Q: What chemical problem does this site on a bacterial HIT family protein pose?

A: A binder must cover exposed hydrophobic side chains on the target's helices while satisfying the charges beside them and the polar groups of neighbouring loops. All structures and binding effects here are computed, and would need experiments to confirm them.

Q: The target sequence is: MNFQLHPRLEQDCIEIGRLSLSRLLLMNDSQYPWCILVPEREDISEIYQLSPTDQQQLQQESCLLSKTLAEIYNADKMNIAAIGNMVPQLHIHHIVRYRNDRAWPAPVWGQFDAIPYGKKQLKEQISVIKLAMKAALID

The starting nanobody is: QVQLVESGGGLVQAGGSLRLSCAASGITVSKYNMAWYRQDPGKQRALVARIYTVGITIYDDSVKGRFTISRDNAKNTVHLQMNSLKPEDTAVYYCNALKGMRSPGYWGQGTQVTVSS

Backbone model:
Amino acid sequence: MNFQLHPRLEQDCIEIGRLSLSRLLLMNDSQYPWCILVPEREDISEIYQLSPTDQQQLQQESCLLSKTLAEIYNADKMNIAAIGNMVPQLHIHHIVRYRNDRAWPAPVWGQFDAIPYGKKQLKEQISVIKLAMKAALID
Amino acid sequence: QVQLVESGGGLVQAGGSLRLSCAASGITVSKYNMAWYRQDPGKQRALVARIYTVGITIYDDSVKGRFTISRDNAKNTVHLQMNSLKPEDTAVYYCNALKGMRSPGYWGQGTQVTVSS
């Protein structure tokens, strides 16, 4: 397998772990609880390019992640999007939204610069997401 | 009106134990990520422990193995069991209720813990 994560995703995110199909990332923006699934398949830029089996697996992983984040973070809403204009590698955003967050009701793109996590805050968020996703994480 | 009221602080010798309590009104503790913070003189409040709605607990490295956060949903209270206390644990301890991970959330008034050598 020659899968490699896009350099921009490596730069902007912290790896949490791997699911059966996808790599699980945390976006380094403390303004929103924001995770990304990246299906570990070569040369995939769109969902329809995945095999039907992988499409089903991605949907299952996305639903589990969405539910887990909503429960951990008491979401008012989940925003789920695949937006690949700058990063063509297929990656699915899962963003916890609050009716009082900085960008509400707009999508988070184009609103505010990212505010990186502090060291202790980052360690806490990685730990809680890993524990909550433990049954589905492979490594 | 949300109120968080801490109790159980006081003076204790090093090696001793204290149990802090946080009684909540105006919110249901099971629906919030509840936490204990501490404030040292001249410093900002720092996280000591958090219990998430899903039951996961997270601790600052300095207190792991000595402190335990717990929640009593029937009494709408959160507790911090503090064992093997050290003089450096001396601080004002605050209860915090947070929806998600955004500050400021709700805060109690604090309770003093003083650990003598």

Numbering each chain sequentially, without an antibody scheme, how do they meet?

A: In CDR2, the binder's Y52, I56 and I58 surround target V128, while R50 forms a salt bridge with target E124. Framework residues D60 and D61 pair with target K120 and K123. In CDR3, M101 rests against target P33 and Y73.

Q: Each trial mutates the baseline, the best binder so far. With R50->P/G100->R, is binding tightened or loosened?

A: Greatly loosened, by the look of the prediction. No reliable binding arrangement emerges. Proline cannot replace R50's salt bridge to target E124, and arginine adds bulk where the G100 backbone hydrogen-bonds to target N74. Either could be responsible.

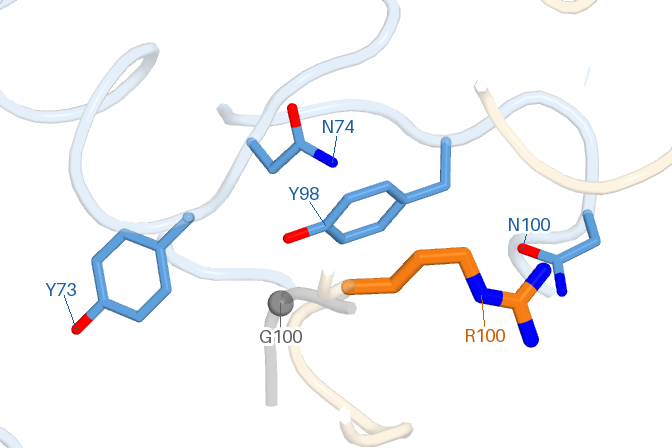
G100->R near target Y73, N74, Y98 and N100, with the old side chain gray, the new one orange and target residues blue. In every panel, a dashed line is a polar contact in that particular model; some don't hold up in repeat predictions, and the text doesn't count them.

Q: Characterise the binding outcome of I58->E/R102->W.

A: Severely impaired binding is predicted, and the binder's placement is uncertain. I58 lies against target E124, S127 and V128, so glutamate there plausibly brings like charges together. Tryptophan also enlarges a CDR3 residue that only grazes target Y98.

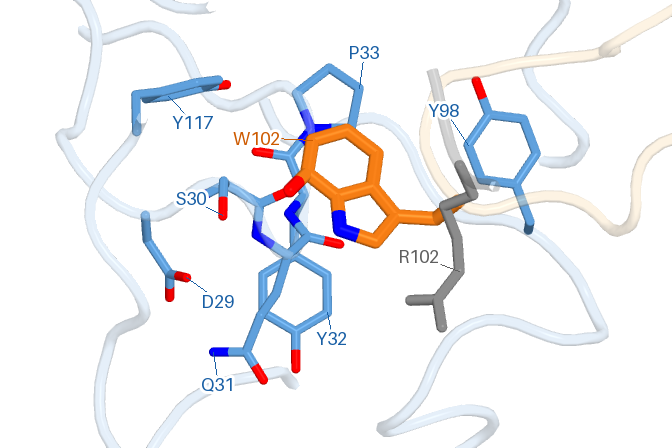
R102->W near target Q31, P33 and Y98.

Q: Will the target be bound less tightly after R50->D/I58->K?

A: Yes, far less tightly, as modelled, again without a trustworthy structure. Aspartate would face target E124 with the same charge, and lysine replaces a hydrophobic contact. The new positive charge at 58 does not appear to compensate.

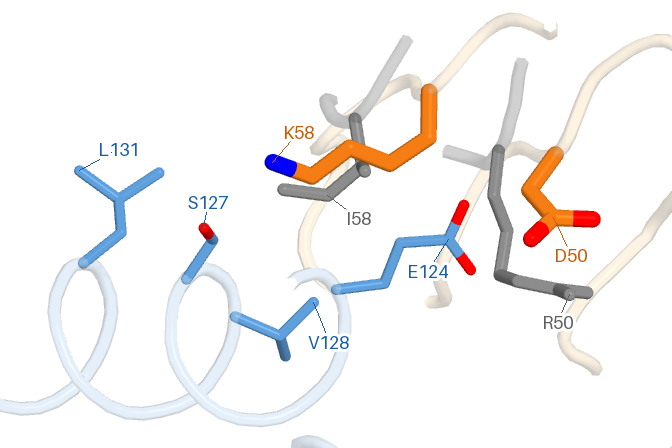
R50->D/I58->K near target E124, S127, V128 and L131.

Q: Would R50->L/I56->V be a gain or a loss for binding?

A: A predicted loss. Leucine hardly reaches target E124, and the shorter valine keeps target V128 but leaves L131 and A132. The binder shifts, with Y52 gaining a hydrogen bond to target Q125 while CDR2 gives up contacts with target E71 and I72.

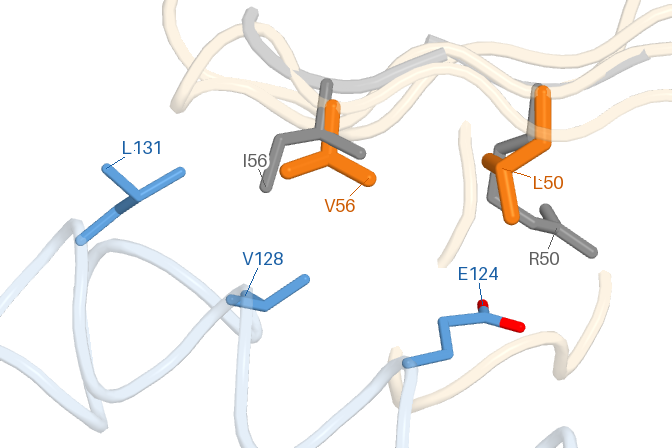
R50->L/I56->V near target E124, V128 and L131, with the old binder laid onto the new pose.

Q: Good or bad for binding: T53->S/S103->P?

A: Good, the prediction says, and this becomes the baseline. The contacts don't explain why: serine loses threonine's hydrogen bond to the target E71 backbone, and neither residue at 103 steadily touches the target.

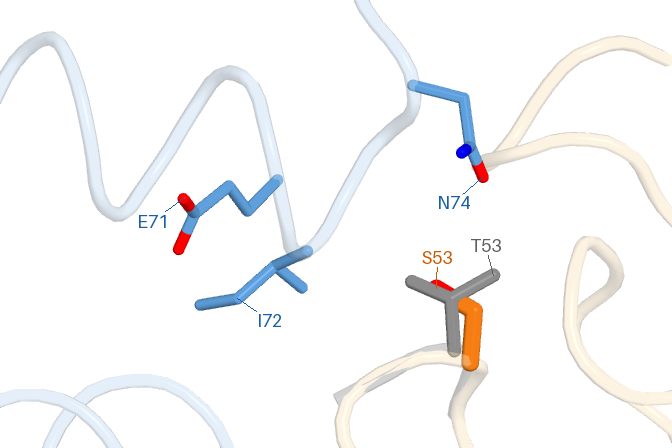
T53->S near target E71, I72 and N74.

Q: Does R50->I/T57->R tighten or loosen binding?

A: It is expected to loosen it considerably. Isoleucine forfeits the salt bridge, I58 also loses its contact with target E124, and R57 finds no lasting partner. M101 gains target S30 and Y117, apparently to little avail. The E124 charge likely needs its counterpart.

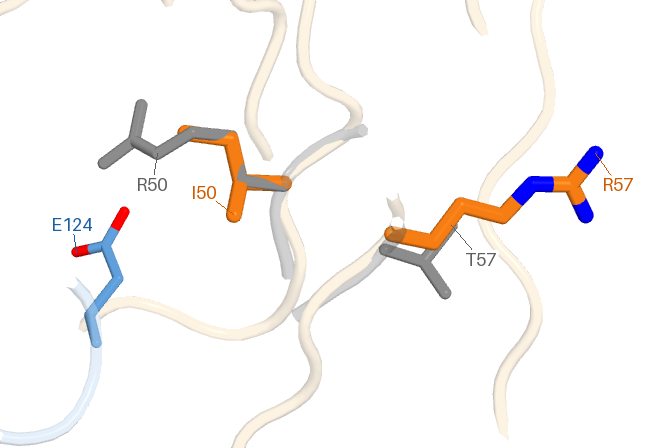
R50->I/T57->R near target E124.

Q: How does binding fare with I58->F/K99->Q/M101->L?

A: Predicted binding improves, and all three carry forward. Phenylalanine spreads across target K123, E124 and S127, where a flat ring may suit the aliphatic stems of the charged side chains. Leucine preserves methionine's contacts with target P33, Y73 and Y98, while glutamine only brushes target N74. Y52 gains a hydrogen bond to target Q125, and G100 loses its bond to N74. No mutation can be credited alone.

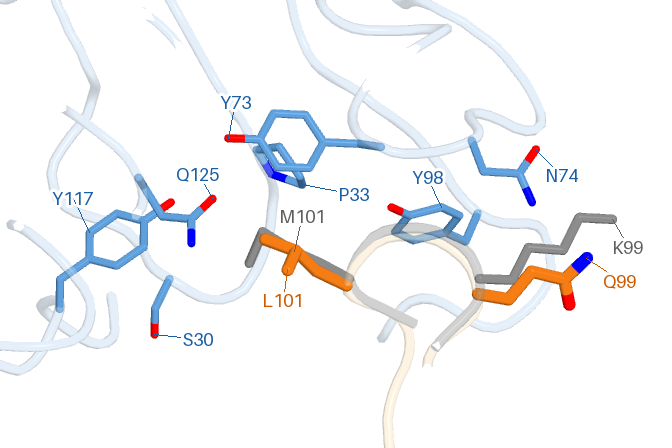
K99->Q/M101->L near target P33, Y73, N74 and Y98.

Q: Is the target held less tightly after F58->W/R102->K?

A: Yes, less tightly in the model. Tryptophan touches the same target residues as phenylalanine. Lysine stays against target Y98 and N100 but loses the salt bridge to D76 and the backbone bond to N74 that R102 makes in this baseline. Those losses or the larger ring could contribute.

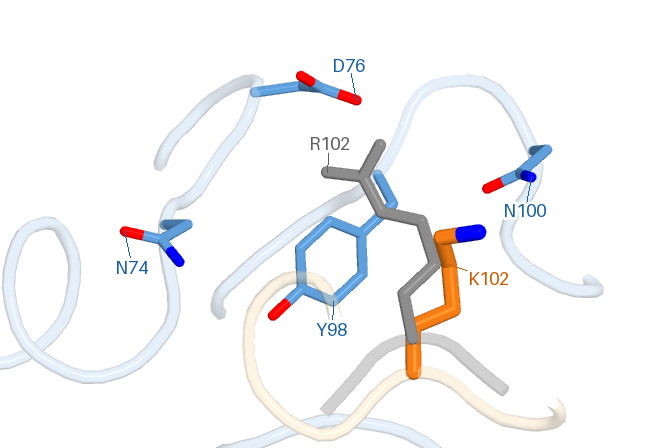
R102->K near target N74, D76, Y98 and N100.

Q: Is F58->Q/L101->I a gain or a loss?

A: A large computed loss. Glutamine hydrogen-bonds to the target E124 backbone but no longer covers K123 and S127. Isoleucine keeps target P33 and Y73 and adds Y117, while losing the backbone bond to Y98. A polar contact may be poor compensation for the ring.

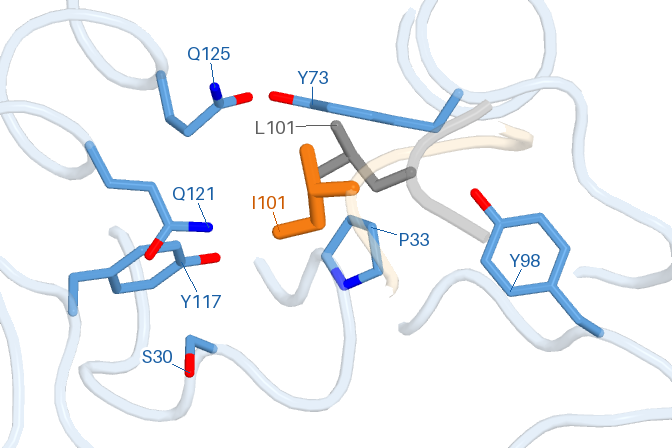
L101->I near target P33, Y73, Y98 and Y117.

Q: Is R102->G/P103->S good or bad for binding?

A: Good, as predicted, giving a new baseline with the original serine back at 103. Glycine surrenders arginine's bonds, including the salt bridge to target D76, and Y52 loses its bond to target Q125. But S103 settles against target Y98, and the binder's N33 and Q99 gain hydrogen bonds to target N74. A more flexible CDR3 may seat itself better.

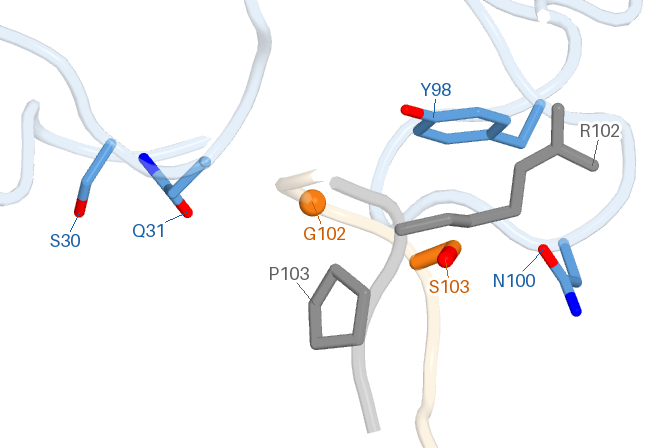
R102->G/P103->S near target S30, Q31, Y98 and N100, with the old binder laid onto the new pose.

Q: With F58->Y/P104->S, does binding tighten or loosen?

A: Seemingly neither, in the prediction, so the baseline stays. Tyrosine keeps target E124 and S127 but drops K123, and serine has less contact than proline with target N100. Both changes appear tolerable.

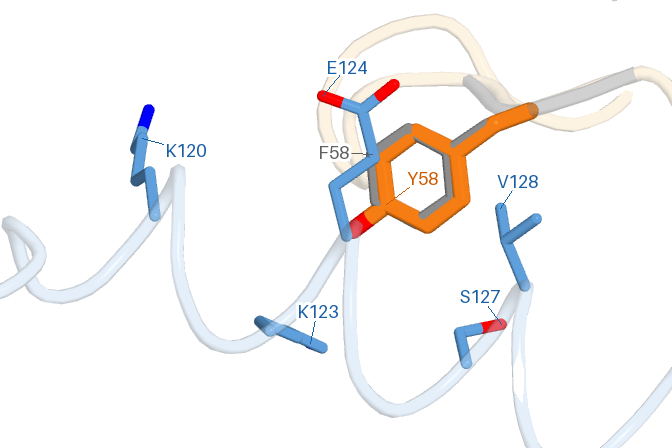
F58->Y near target K123, E124 and S127.

Q: Characterise binding after S53->N/Q99->F.

A: Impaired, according to the model. Asparagine keeps serine's bond to target N74 and adds one to the E71 backbone. Phenylalanine, however, lacks glutamine's amide, and loses hydrogen bonds to target D76 and the N74 backbone. The binder's N33 also lets go of N74, so a disrupted polar network is a plausible cause.

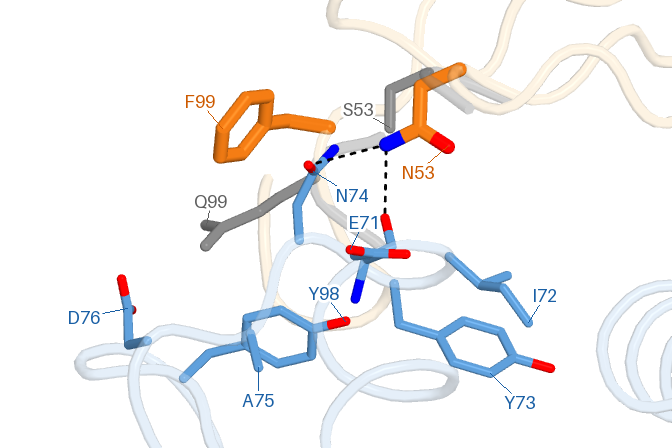
S53->N/Q99->F near target E71, N74, D76 and Y98.

Q: Will binding be weaker after F58->Q/G100->W?

A: Yes, much weaker, by computation. Glutamine again covers less of the helix, despite a hydrogen bond to target S127. Tryptophan lies against target Q31, P33 and Y98 and bonds to the S30 and Q31 backbone, but the binder's N33 and Q99 lose their bonds to target N74. The new contacts may come at the expense of better ones.

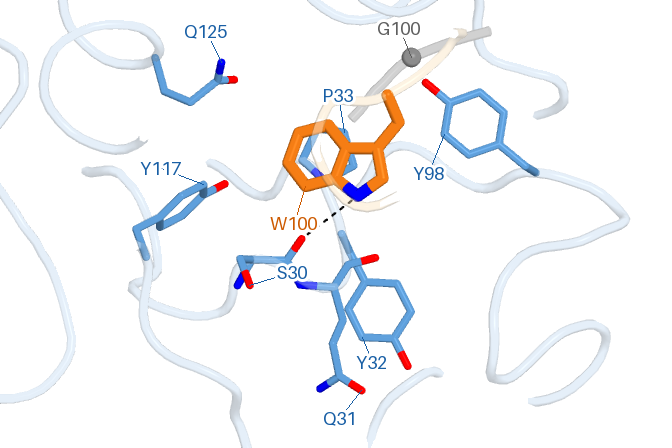
G100->W near target S30, Q31, P33 and Y98.

Q: Would Y52->D/L101->N bring a gain or a loss?

A: A heavy predicted loss, with no dependable model of the complex. Y52 covers target I72 and V128 and hydrogen-bonds to E124, whereas aspartate is short and would likely repel that glutamate. Asparagine puts a polar amide where leucine meets target P33, Y73 and Y117.

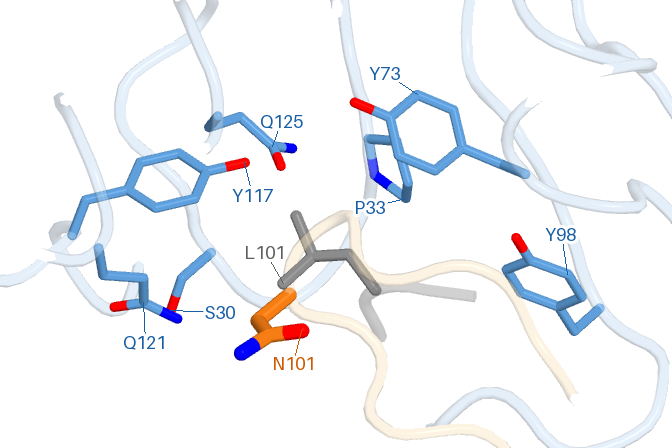
L101->N near target P33, Y73 and Y117.

Q: Good or bad: S53->T/L101->F?

A: Bad for predicted binding. Threonine bonds to the target E71 backbone instead of N74. Phenylalanine touches more of the target, adding S30 and Y32, yet the binder's N33 and Q99 lose contacts with target N74. The bulkier ring may displace the loop, though threonine could share the blame.

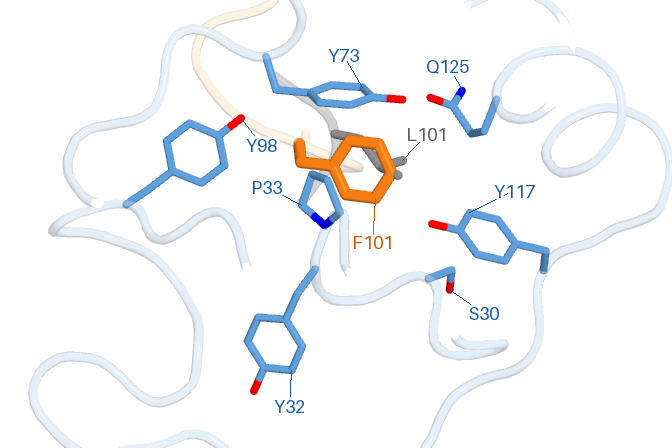
L101->F near target S30, Y32, P33 and Y73.

Q: Does F58->Y/L101->P tighten or loosen binding?

A: Neither, as far as the prediction shows. Tyrosine again keeps target E124 and S127. Proline holds target P33, Y73 and Q125 without the Y117 contact or the backbone bond to Y98, suggesting that those are dispensable. In CDR2, V54 takes over from Y52 against target I72.

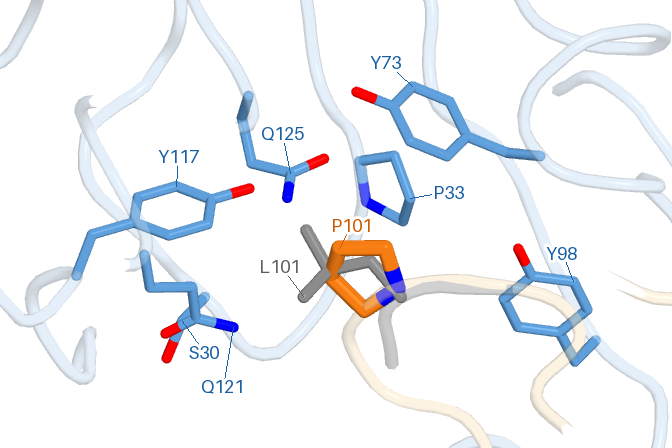
L101->P near target P33, Y73 and Q125.

Q: Which design comes out best overall?

A: The one carrying T53->S/I58->F/K99->Q/M101->L/R102->G. It has a confidently modelled interface and is predicted to bind far better than the start.

Its sequence is: QVQLVESGGGLVQAGGSLRLSCAASGITVSKYNMAWYRQDPGKQRALVARIYSVGITFYDDSVKGRFTISRDNAKNTVHLQMNSLKPEDTAVYYCNALQGLGSPGYWGQGTQVTVSS

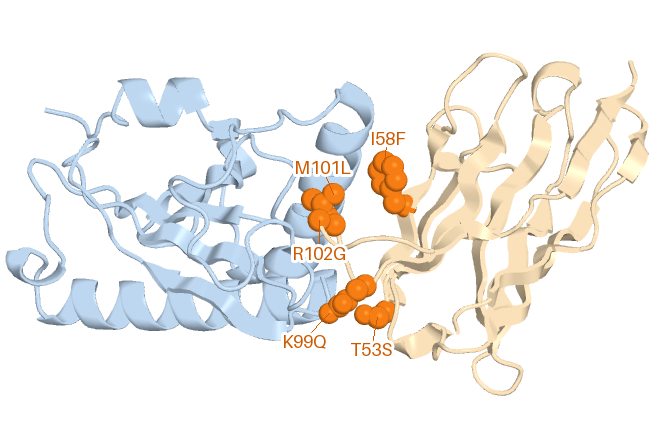
The whole final complex, with the target pale blue, the binder pale orange and side chains that differ from the start as orange spheres.

Q: What does this target want from a binder?

A: Along the helix bearing target E124, the predictions favor arginine at binder position 50 to pair with that charge, with Y52 and I56 covering the hydrophobic patch around target V128. Position 58 suits phenylalanine or tyrosine. D60 and D61 supply salt bridges, though no trial tests them.

Around target N74, they favor hydrogen bonding from the binder's N33, S53 and Q99, with glycines at 100 and 102 that probably let CDR3 fit closely. Position 101 suits a moderately sized nonpolar residue against target P33 and Y73, such as leucine, with proline tolerated.

Since the mutations come in combinations, the cautions are inferences. The predictions argue against replacing R50, putting glutamine or a charge at 58, making 52 acidic or 101 polar, and adding bulk at 99 to 101, where even a larger contact surface can accompany a weaker network around target N74.